User: What surface of the TfoX-like protein from Roseobacteraceae does this antibody Fv cover?

Target: MALGDSDIAFALELFEPLGDLTTRRMFGGMAIYHQGVIFALLRSDATLLLKAEGDFRARLEADGWDRWTHTRKNGTETSMPYYIIPSEVLDDPESASDLARASLDSR

Starting Fv: VH: QVQLVQSGAEVKKPGASVKVSCKASGYDFLLSYIHWVRQAPGQGLEWIGKILPLVRATHFNQKFEDRATLTVDRSTSTVYMELSSLRSEDTAVYYCAKKKKYTMAYWGQGTTVTVSS VL: DIQMTQSPSSLSASVGDRVTITCRTSGNIDNKLAWYQQKPGKAPKLLIYNANTLQDAVPSRFSGSGSGTDYTLTISSLQPEDFATYYCQHYSGDSTTFGGGTKVEIK

The two are predicted to dock like this:
């Protein structure tokens, strides 16, 4: 499934309060940057993911966020530092922006 | 069912601090904002601030930014509001409230804080 | 900051009356407006959110209308339990403000 214009518009509108957003095609989807720093990924199936490292990553895992795994051609899985954003956050641009700032700070 | 249970009434002198607790149950505590709102006797509602417990992100009414502190104990699902350098005009009922989707749908019972000499 | 001007500050009415309360904002809040009812000694109760959507279990005699900077709460036929103070509240952005309140008293 290829990304549609409405999927891209949704993701950019969700994070608009951060300002200074840019995008680049990555992993068959679209990476989202704030001031040149990646914090989110819009996957080709329109799933929106948050990048997390360090203590922030540990908190998302403790809260039970699903980590993105990628299966390589040889069948091995590579765990990516990206977590599926829950629907509660997708419905709430304010919490999405606070979590995006935590992602940026975890870099 | 969502419940917010607050700590009991406080009597303080000017210059002191007060710490009010709000224990939450019945929902995903970490992903929902807890707001704090106060109401002085005979007056309207005044927003103090909010916290997102998962990441301890806080936002404050500018009026309170220098005196209010919001903290969280994730293990007990409890948010604390501390107000320092108390004055008589800080006498009020203090409420915690949980956001549901758009705004504050669930409220605690209120905590009366009295500041007097 | 968005400022909220609520009017009137008080009104007297009889059971069965139609009551109208207004809330004006200093800037466009894109229908991110709520109405609350508060009785003495009790916490506020959410009535309406997003300008015109009734919260669960709120009687249909309550309605909200308006857009942009002008919003209205209407009680179509006032009941004895509706004598209370009503507040508007905006939630546009990461801060919020309440209106000054409207006390609805028995005539």
């Amino acid at each position: 499934m290829a990304l549609g214009d409405s999927d891209i518009a949704f993701a950019l509108e969700l994070f608009e309060p951060l300002g200074d957003l840019t995008t680049r095609r990555m992993f068959g989807g679209m990476a989202i940057y704030h001031q040149g720093v990646i914090f989110a990924l819009l996957r080709s199936d329109a799933t929106l993911l948050l990048k997390a490292e360090g203590d922030f990553r540990a908190r998302l895992e403790a809260d039970g966020w699903d980590r993105w795994t990628h299966t390589r051609k040889n069948g091995t899985e590579t765990s990516m530092p990206y977590y599926i954003i829950p629907s509660e956050v997708l419905d709430d641009p304010e919490s999405a922006s606070d979590l995006a700032r935590a992602s940026l700070d975890s870099r | 069912q969502v419940q917010l249970v607050q700590s009991g009434a406080e009597v303080k002198k000017p210059g002191a601090s007060v710490k009010v607790s709000c224990k939450a149950s019945g929902y995903d505590f970490l992903l929902s904002y807890i707001h704090w709102v106060r109401q002085a006797p005979g007056q309207g509602l005044e927003w103090i601030g909010k916290i997102l417990p998962l990441v301890r992100a806080t936002h404050f009414n500018q009026k309170f930014e220098d005196r209010a502190t919001l903290t969280v104990d994730r293990s007990t699902s409890t948010v604390y509001m501390e107000l320092s350098s108390l004055r008589s005009e800080d006498t009020a009922v203090y409420y915690c409230a949980k956001k549901k989707k758009y705004t504050m749908a669930y409220w605690g019972q209120g905590t009366t804080v009295t500041v007097s000499s | 900051d968005i400022q909220m001007t609520q009017s009137p500050s008080s009104l007297s009415a009889s059971v069965g009356d139609r009551v109208t309360i207004t809330c004006r904002t200093s800037g466009n809040i894109d229908n991110k407006l709520a109405w609350y009812q508060q009785k003495p000694g009790k916490a506020p109760k959410l009535l309406i959110y997003n300008a015109n959507t009734l919260q669960d279990a709120v009687p249909s005699r309550f309605s909200g209308s308006g857009s942009g900077t002008d919003y209205t709460l209407t009680i179509s036929s006032l009941q004895p339990e509706d004598f209370a103070t009503y507040y508007c509240q905006h939630y546009s952005g990461d801060s919020t403000t309440f209106g000054g309140g409207t006390k609805v008293e028995i005539k």

Model: It covers a largely acidic patch of helices and loops, including Asp63, Asp92, Glu94 and Asp98, beside a hydrophobic cluster of Phe56, Leu99 and Ala102. All structures and binding effects here are computed, not measured, and may be mistaken. Numbering is sequential along each chain. Antibody residues are marked heavy or light, and unmarked ones are the target's.

User: Determine whether binding rises after heavy Y33R + heavy V55I + light G93L.

Model: No, predicted binding falls sharply. In the incumbent, heavy Tyr33 hydrogen-bonds to Asp98 and the backbone of Glu94 and Ser95, heavy Val55 rests on the hydrophobic cluster, and light Gly93 grazes Glu94. The variant has no reliable placement, so crowding by larger side chains is only a guess.

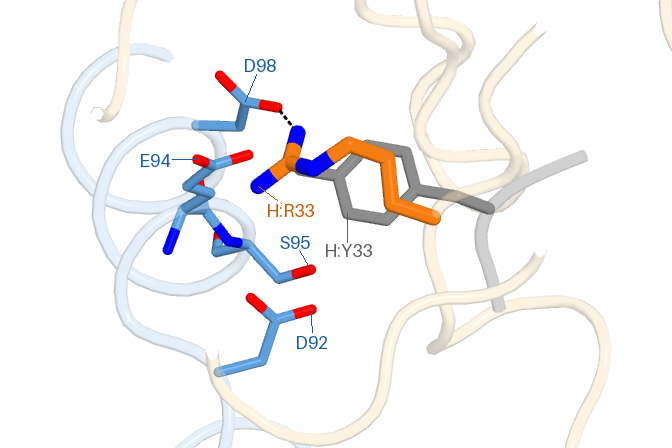
Heavy Y33R near Glu94, Ser95 and Asp98, with the old side chain gray, the new one orange and target residues blue. Here and below, any dashes link polar atoms that lie close in one sampled model; a bond that most other predictions lack is treated as absent in the text.

User: Predict the consequence of heavy Y33I + light D94T for target engagement.

Model: Probably much weaker engagement, with no dependable pose. Isoleucine cannot make the side-chain hydrogen bonds of heavy Tyr33, a likelier cause than changing light Asp94, which only brushes Glu94.

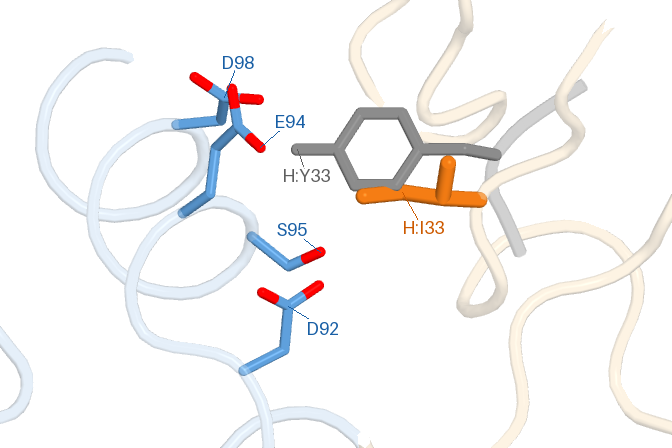
Heavy Y33I beside Asp92, Glu94, Ser95 and Asp98.

User: Is heavy L31G + heavy Y33T + heavy K99R likely to make the binder stickier?

Model: No, likely far less sticky, and the docking is uncertain. Glycine removes the side chain lying against Pro86, and threonine may be too short for tyrosine's partners. Arginine keeps the charge with which heavy Lys99 pairs with Asp92 and Glu94.

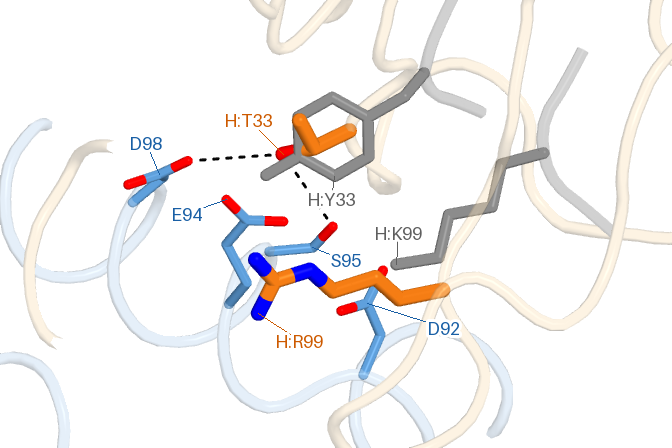
Heavy Y33T + heavy K99R near Asp92, Glu94 and Asp98.

User: Does binding rise after heavy D28S + heavy L31A + light G93D?

Model: No, it drops steeply in the prediction, leaving no trustworthy pose. Serine removes a negative charge near Asp63, but alanine trims the contact with Pro86, and light Asp93 could repel Glu94.

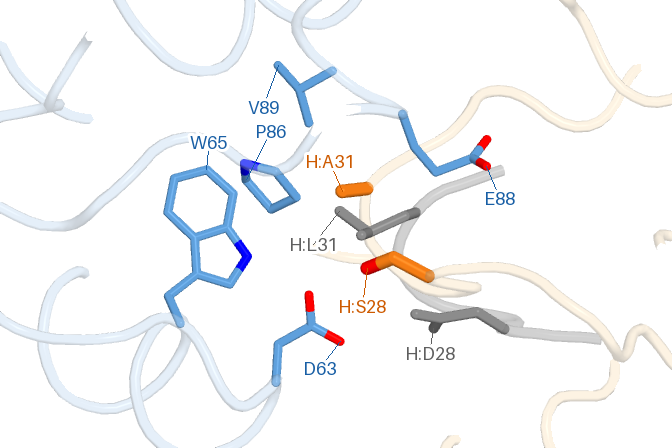
Heavy L31A + heavy D28S near Asp63, Trp65 and Pro86.

User: What does heavy K50R + heavy V55Y + heavy K99H do to engagement?

Model: It probably weakens greatly, and the geometry is unresolved. Arginine could preserve the salt bridge from heavy Lys50 to Glu94, but mostly neutral histidine would forfeit those of heavy Lys99. Tyrosine may also overfill the hydrophobic cluster.

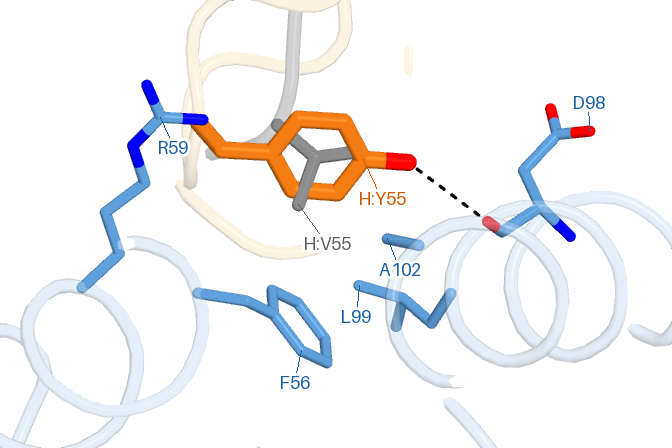
Heavy V55Y beside Phe56, Leu99 and Ala102.

User: Is the binder stickier with heavy L52N + heavy K99L?

Model: No, likely much less sticky, with no settled binding mode. Heavy Leu52, which sits against Ser95, turns polar, while leucine offers Asp92 and Glu94 no countercharge. Either could be responsible.

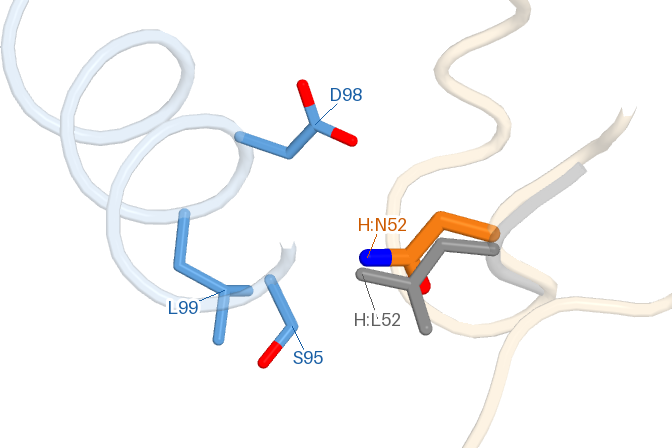
Heavy L52N, overlaid on the incumbent's pose, near Ser95, Asp98 and Leu99.

User: Determine whether binding rises after heavy L30I + heavy L31I.

Model: No, computed binding falls a long way, and placement is doubtful. The leucines lie against Asp63 and Pro86, respectively. Isoleucine is similarly hydrophobic but branches nearer the backbone, so shape may matter in this loop.

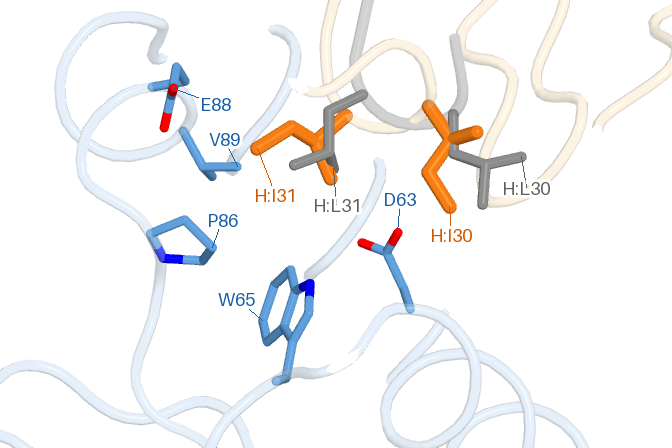
Heavy L31I + heavy L30I near Asp63, Trp65 and Pro86.

User: Predict engagement after heavy Y33F + heavy K99R + light D94I.

Model: Probably far weaker, without a credible pose. Phenylalanine keeps the ring of heavy Tyr33 but lacks its hydrogen-bonding hydroxyl. That loss is a plausible cause, though the other swaps, both near Glu94, may contribute.

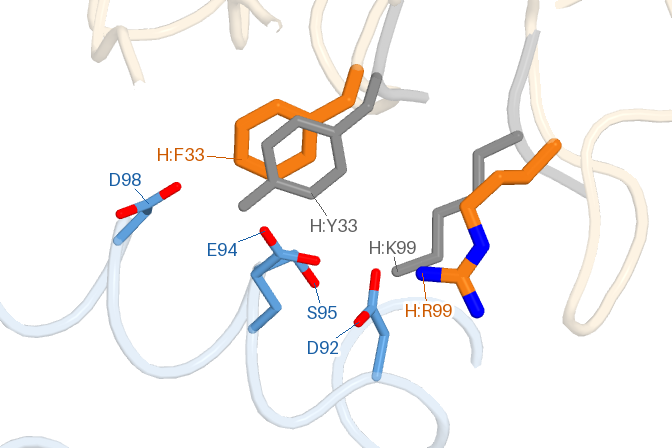
Heavy Y33F + heavy K99R, overlaid on the incumbent's pose, near Asp92, Glu94 and Asp98.

User: Is heavy K99Q + heavy T103I + light D94T likely to add stickiness?

Model: No, it is likely less sticky. Heavy Gln99 hydrogen-bonds to Asp92, but the salt bridges vanish, suggesting that charge matters here. Heavy Ile103 makes no lasting contact, and light Thr94 still skims Glu94. Heavy Tyr33 loses its bonds to the target backbone, although heavy Tyr102 now meets Pro93 and Glu94.

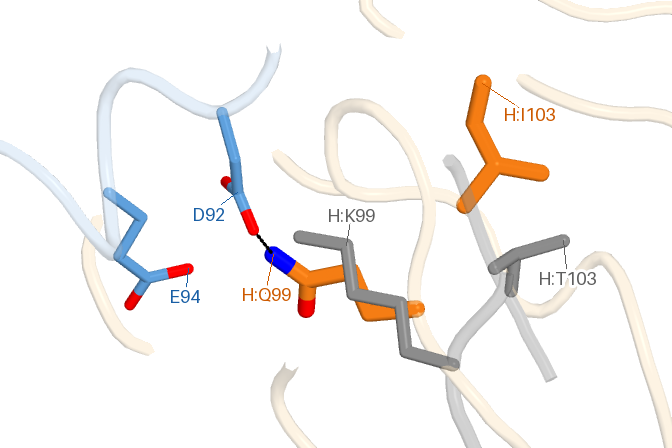
Heavy K99Q + heavy T103I, with Asp92 and Glu94.

User: Does binding rise with heavy L30N + heavy K50H + heavy K99F?

Model: No, a large fall is predicted, with no clear docking. Both lysines that pair with Glu94 disappear, perhaps leaving its charge unanswered, and the leucine against Asp63 becomes polar.

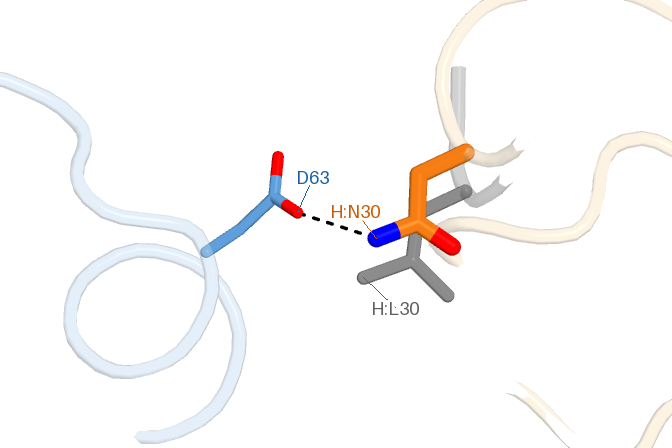
Heavy L30N beside Asp63.

User: How does heavy L30F + heavy L52K + heavy R56Y affect engagement?

Model: It is probably much weaker, and the pose is unreliable. Tyrosine removes a positive charge near Arg59, but phenylalanine adds bulk by Asp63, and lysine puts a charge where leucine lies against Ser95, which may be costly.

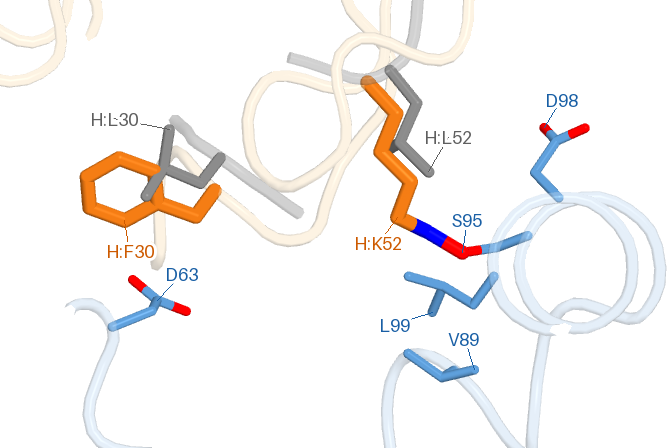
Heavy L52K + heavy L30F near Asp63, Ser95 and Leu99.

User: Would heavy L30V + heavy V55S make it stickier?

Model: No, likely far less sticky, with no convincing fit. Valine shortens the reach toward Asp63, and small, polar serine presumably covers Phe56, Leu99 and Ala102 poorly.

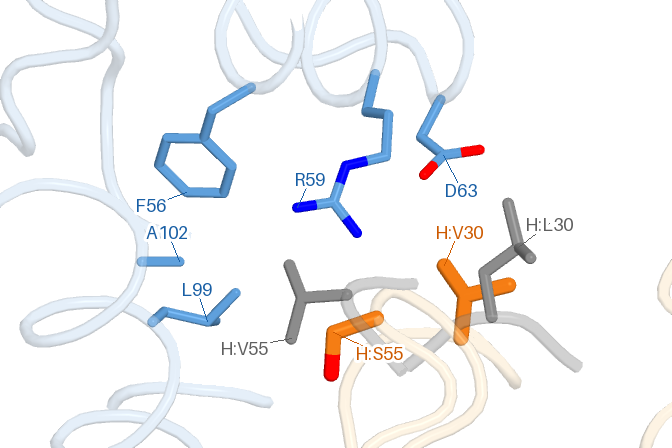
Heavy V55S + heavy L30V near Phe56, Asp63, Leu99 and Ala102.

User: Determine whether binding rises after heavy L52N + heavy L54W + heavy H59W.

Model: No, modelled binding falls heavily, and the arrangement is uncertain. Bulky tryptophans replace heavy Leu54, against Asp63, and heavy His59, which hydrogen-bonds to Asp98. Crowding or the polar swap beside Ser95 could explain it.

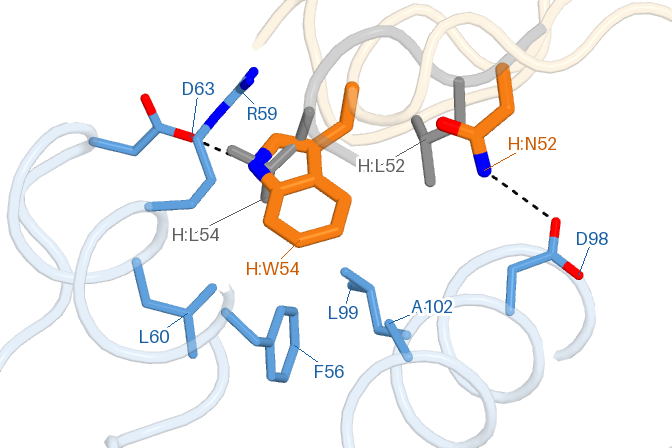
Heavy L54W + heavy L52N near Arg59, Asp63, Asp98 and Leu99.

User: Predict the consequence of heavy Y33N + heavy A57L.

Model: Probably stronger engagement, making this the incumbent. Heavy Asn33 trades tyrosine's packing for hydrogen bonds to Glu94, Ser95 and Asp98, while heavy Leu57 lies against Asp98 as alanine did. Heavy Ser32 gains a hydrogen bond to Asp92, and heavy His35 to Glu94, though some packing elsewhere is lost. The compact amide may let the loop settle closer, but neither swap is tested alone.

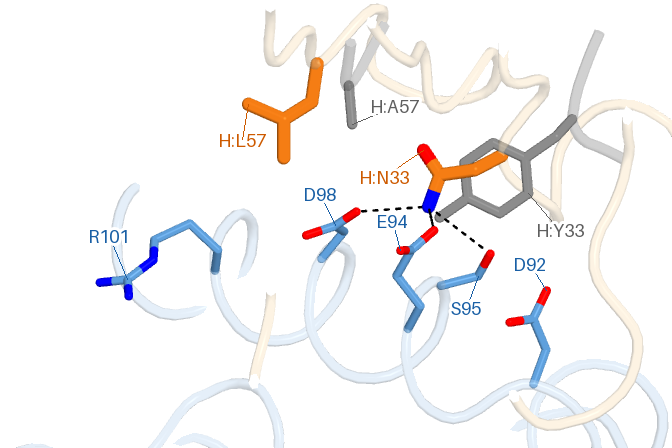
Heavy Y33N + heavy A57L near Glu94, Ser95, Asp98 and Arg101.

User: Is heavy N33R + heavy H35K + heavy L52N likely to be stickier?

Model: No, likely much less sticky than the new incumbent, with no secure pose. Long, charged side chains may disrupt the short-range bonds around Glu94 despite its acidity. Heavy Leu52, now against Asp98 and Leu99, also turns polar.

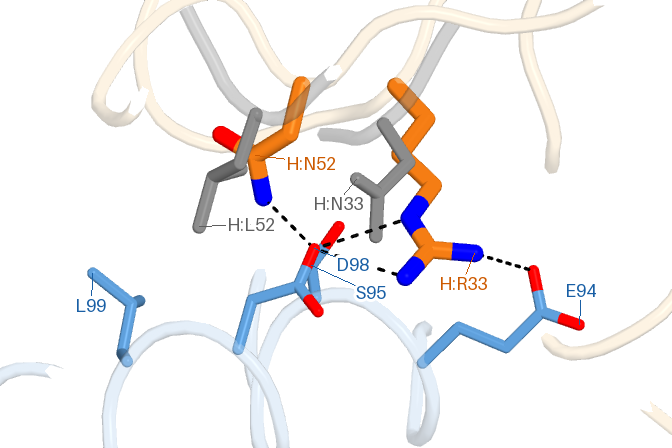
Heavy N33R + heavy L52N near Glu94, Asp98 and Leu99.

User: Does binding rise after heavy K50T + heavy K99R + heavy K101R?

Model: Yes, it rises in the prediction, and this becomes the incumbent. Heavy Thr50 gives up salt bridges to Glu94 and Asp98, but heavy Arg99 keeps its own to Glu94. Heavy Arg101 still bonds to the Asp91 backbone and shifts its packing from Asp91 to Pro93. Heavy Asn33 loses its bonds to Glu94 and Ser95, so the contacts do not clearly explain the gain. Heavy K99R's earlier setbacks may reflect the accompanying swaps.

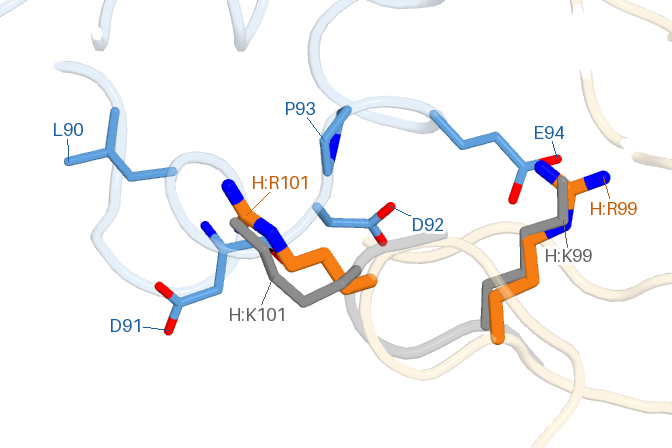
Heavy K101R + heavy K99R near Asp91, Pro93 and Glu94.

User: Predict engagement after heavy R56E + heavy T103G + light D94T.

Model: Probably stronger, so these swaps are kept. None of the replaced residues holds a stable contact, and of the new ones only heavy Glu56 grazes the target, at Arg59. Heavy Leu54 loses its packing there. The charge reversal may suit Arg59, but the contacts explain little.

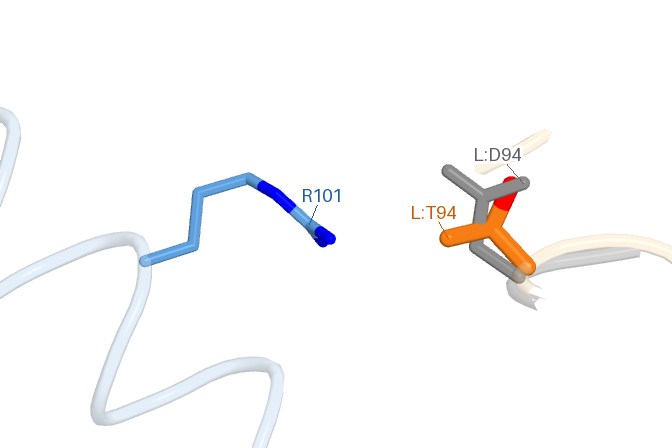
Light D94T, with the target's Arg101.

User: Which design is best overall, and what does this target want?

Model: The incumbent is predicted to bind far better than the start, with a confidently modelled interface. It carries heavy Y33N + A57L + K50T + K99R + K101R + R56E + T103G and light D94T.

Final Fv: VH: QVQLVQSGAEVKKPGASVKVSCKASGYDFLLSNIHWVRQAPGQGLEWIGTILPLVELTHFNQKFEDRATLTVDRSTSTVYMELSSLRSEDTAVYYCAKRKRYGMAYWGQGTTVTVSS VL: DIQMTQSPSSLSASVGDRVTITCRTSGNIDNKLAWYQQKPGKAPKLLIYNANTLQDAVPSRFSGSGSGTDYTLTISSLQPEDFATYYCQHYSGTSTTFGGGTKVEIK

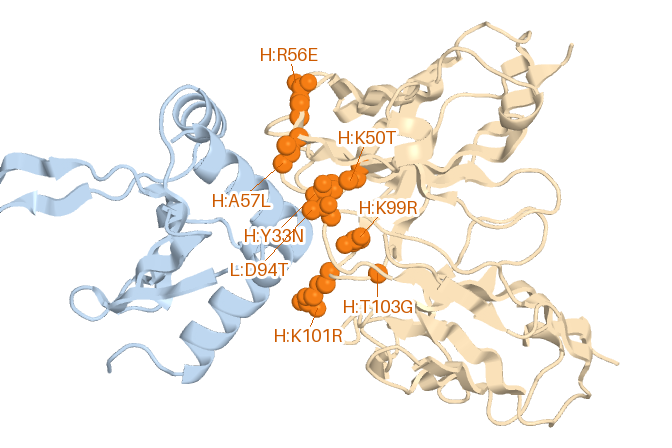
The final complex, target pale blue and binder pale orange, with changed side chains as orange spheres.

The predictions favor neutral hydrogen bonders along the acidic stretch: heavy Ser32 for Asp92, heavy His35 for Glu94, and heavy Asn33 and heavy His59 for Asp98. They also favor a positive side chain at heavy 99 facing Glu94, whereas heavy Lys50 appears dispensable.

Around these, they favor aliphatic packing: heavy Leu31 on Trp65, Pro86 and Val89, heavy Leu52 on Leu99, heavy Leu54 on Asp63 and Trp65, heavy Val55 on the hydrophobic cluster, and heavy Leu57 on Asp98 and Arg101.

Since swaps always come in groups, the warnings are tentative. The predictions disfavor arginine, threonine or purely hydrophobic residues at heavy 33, losing the charge at heavy 99, polar residues at heavy 52, and reshaping heavy Leu30, heavy Leu31 or heavy Val55.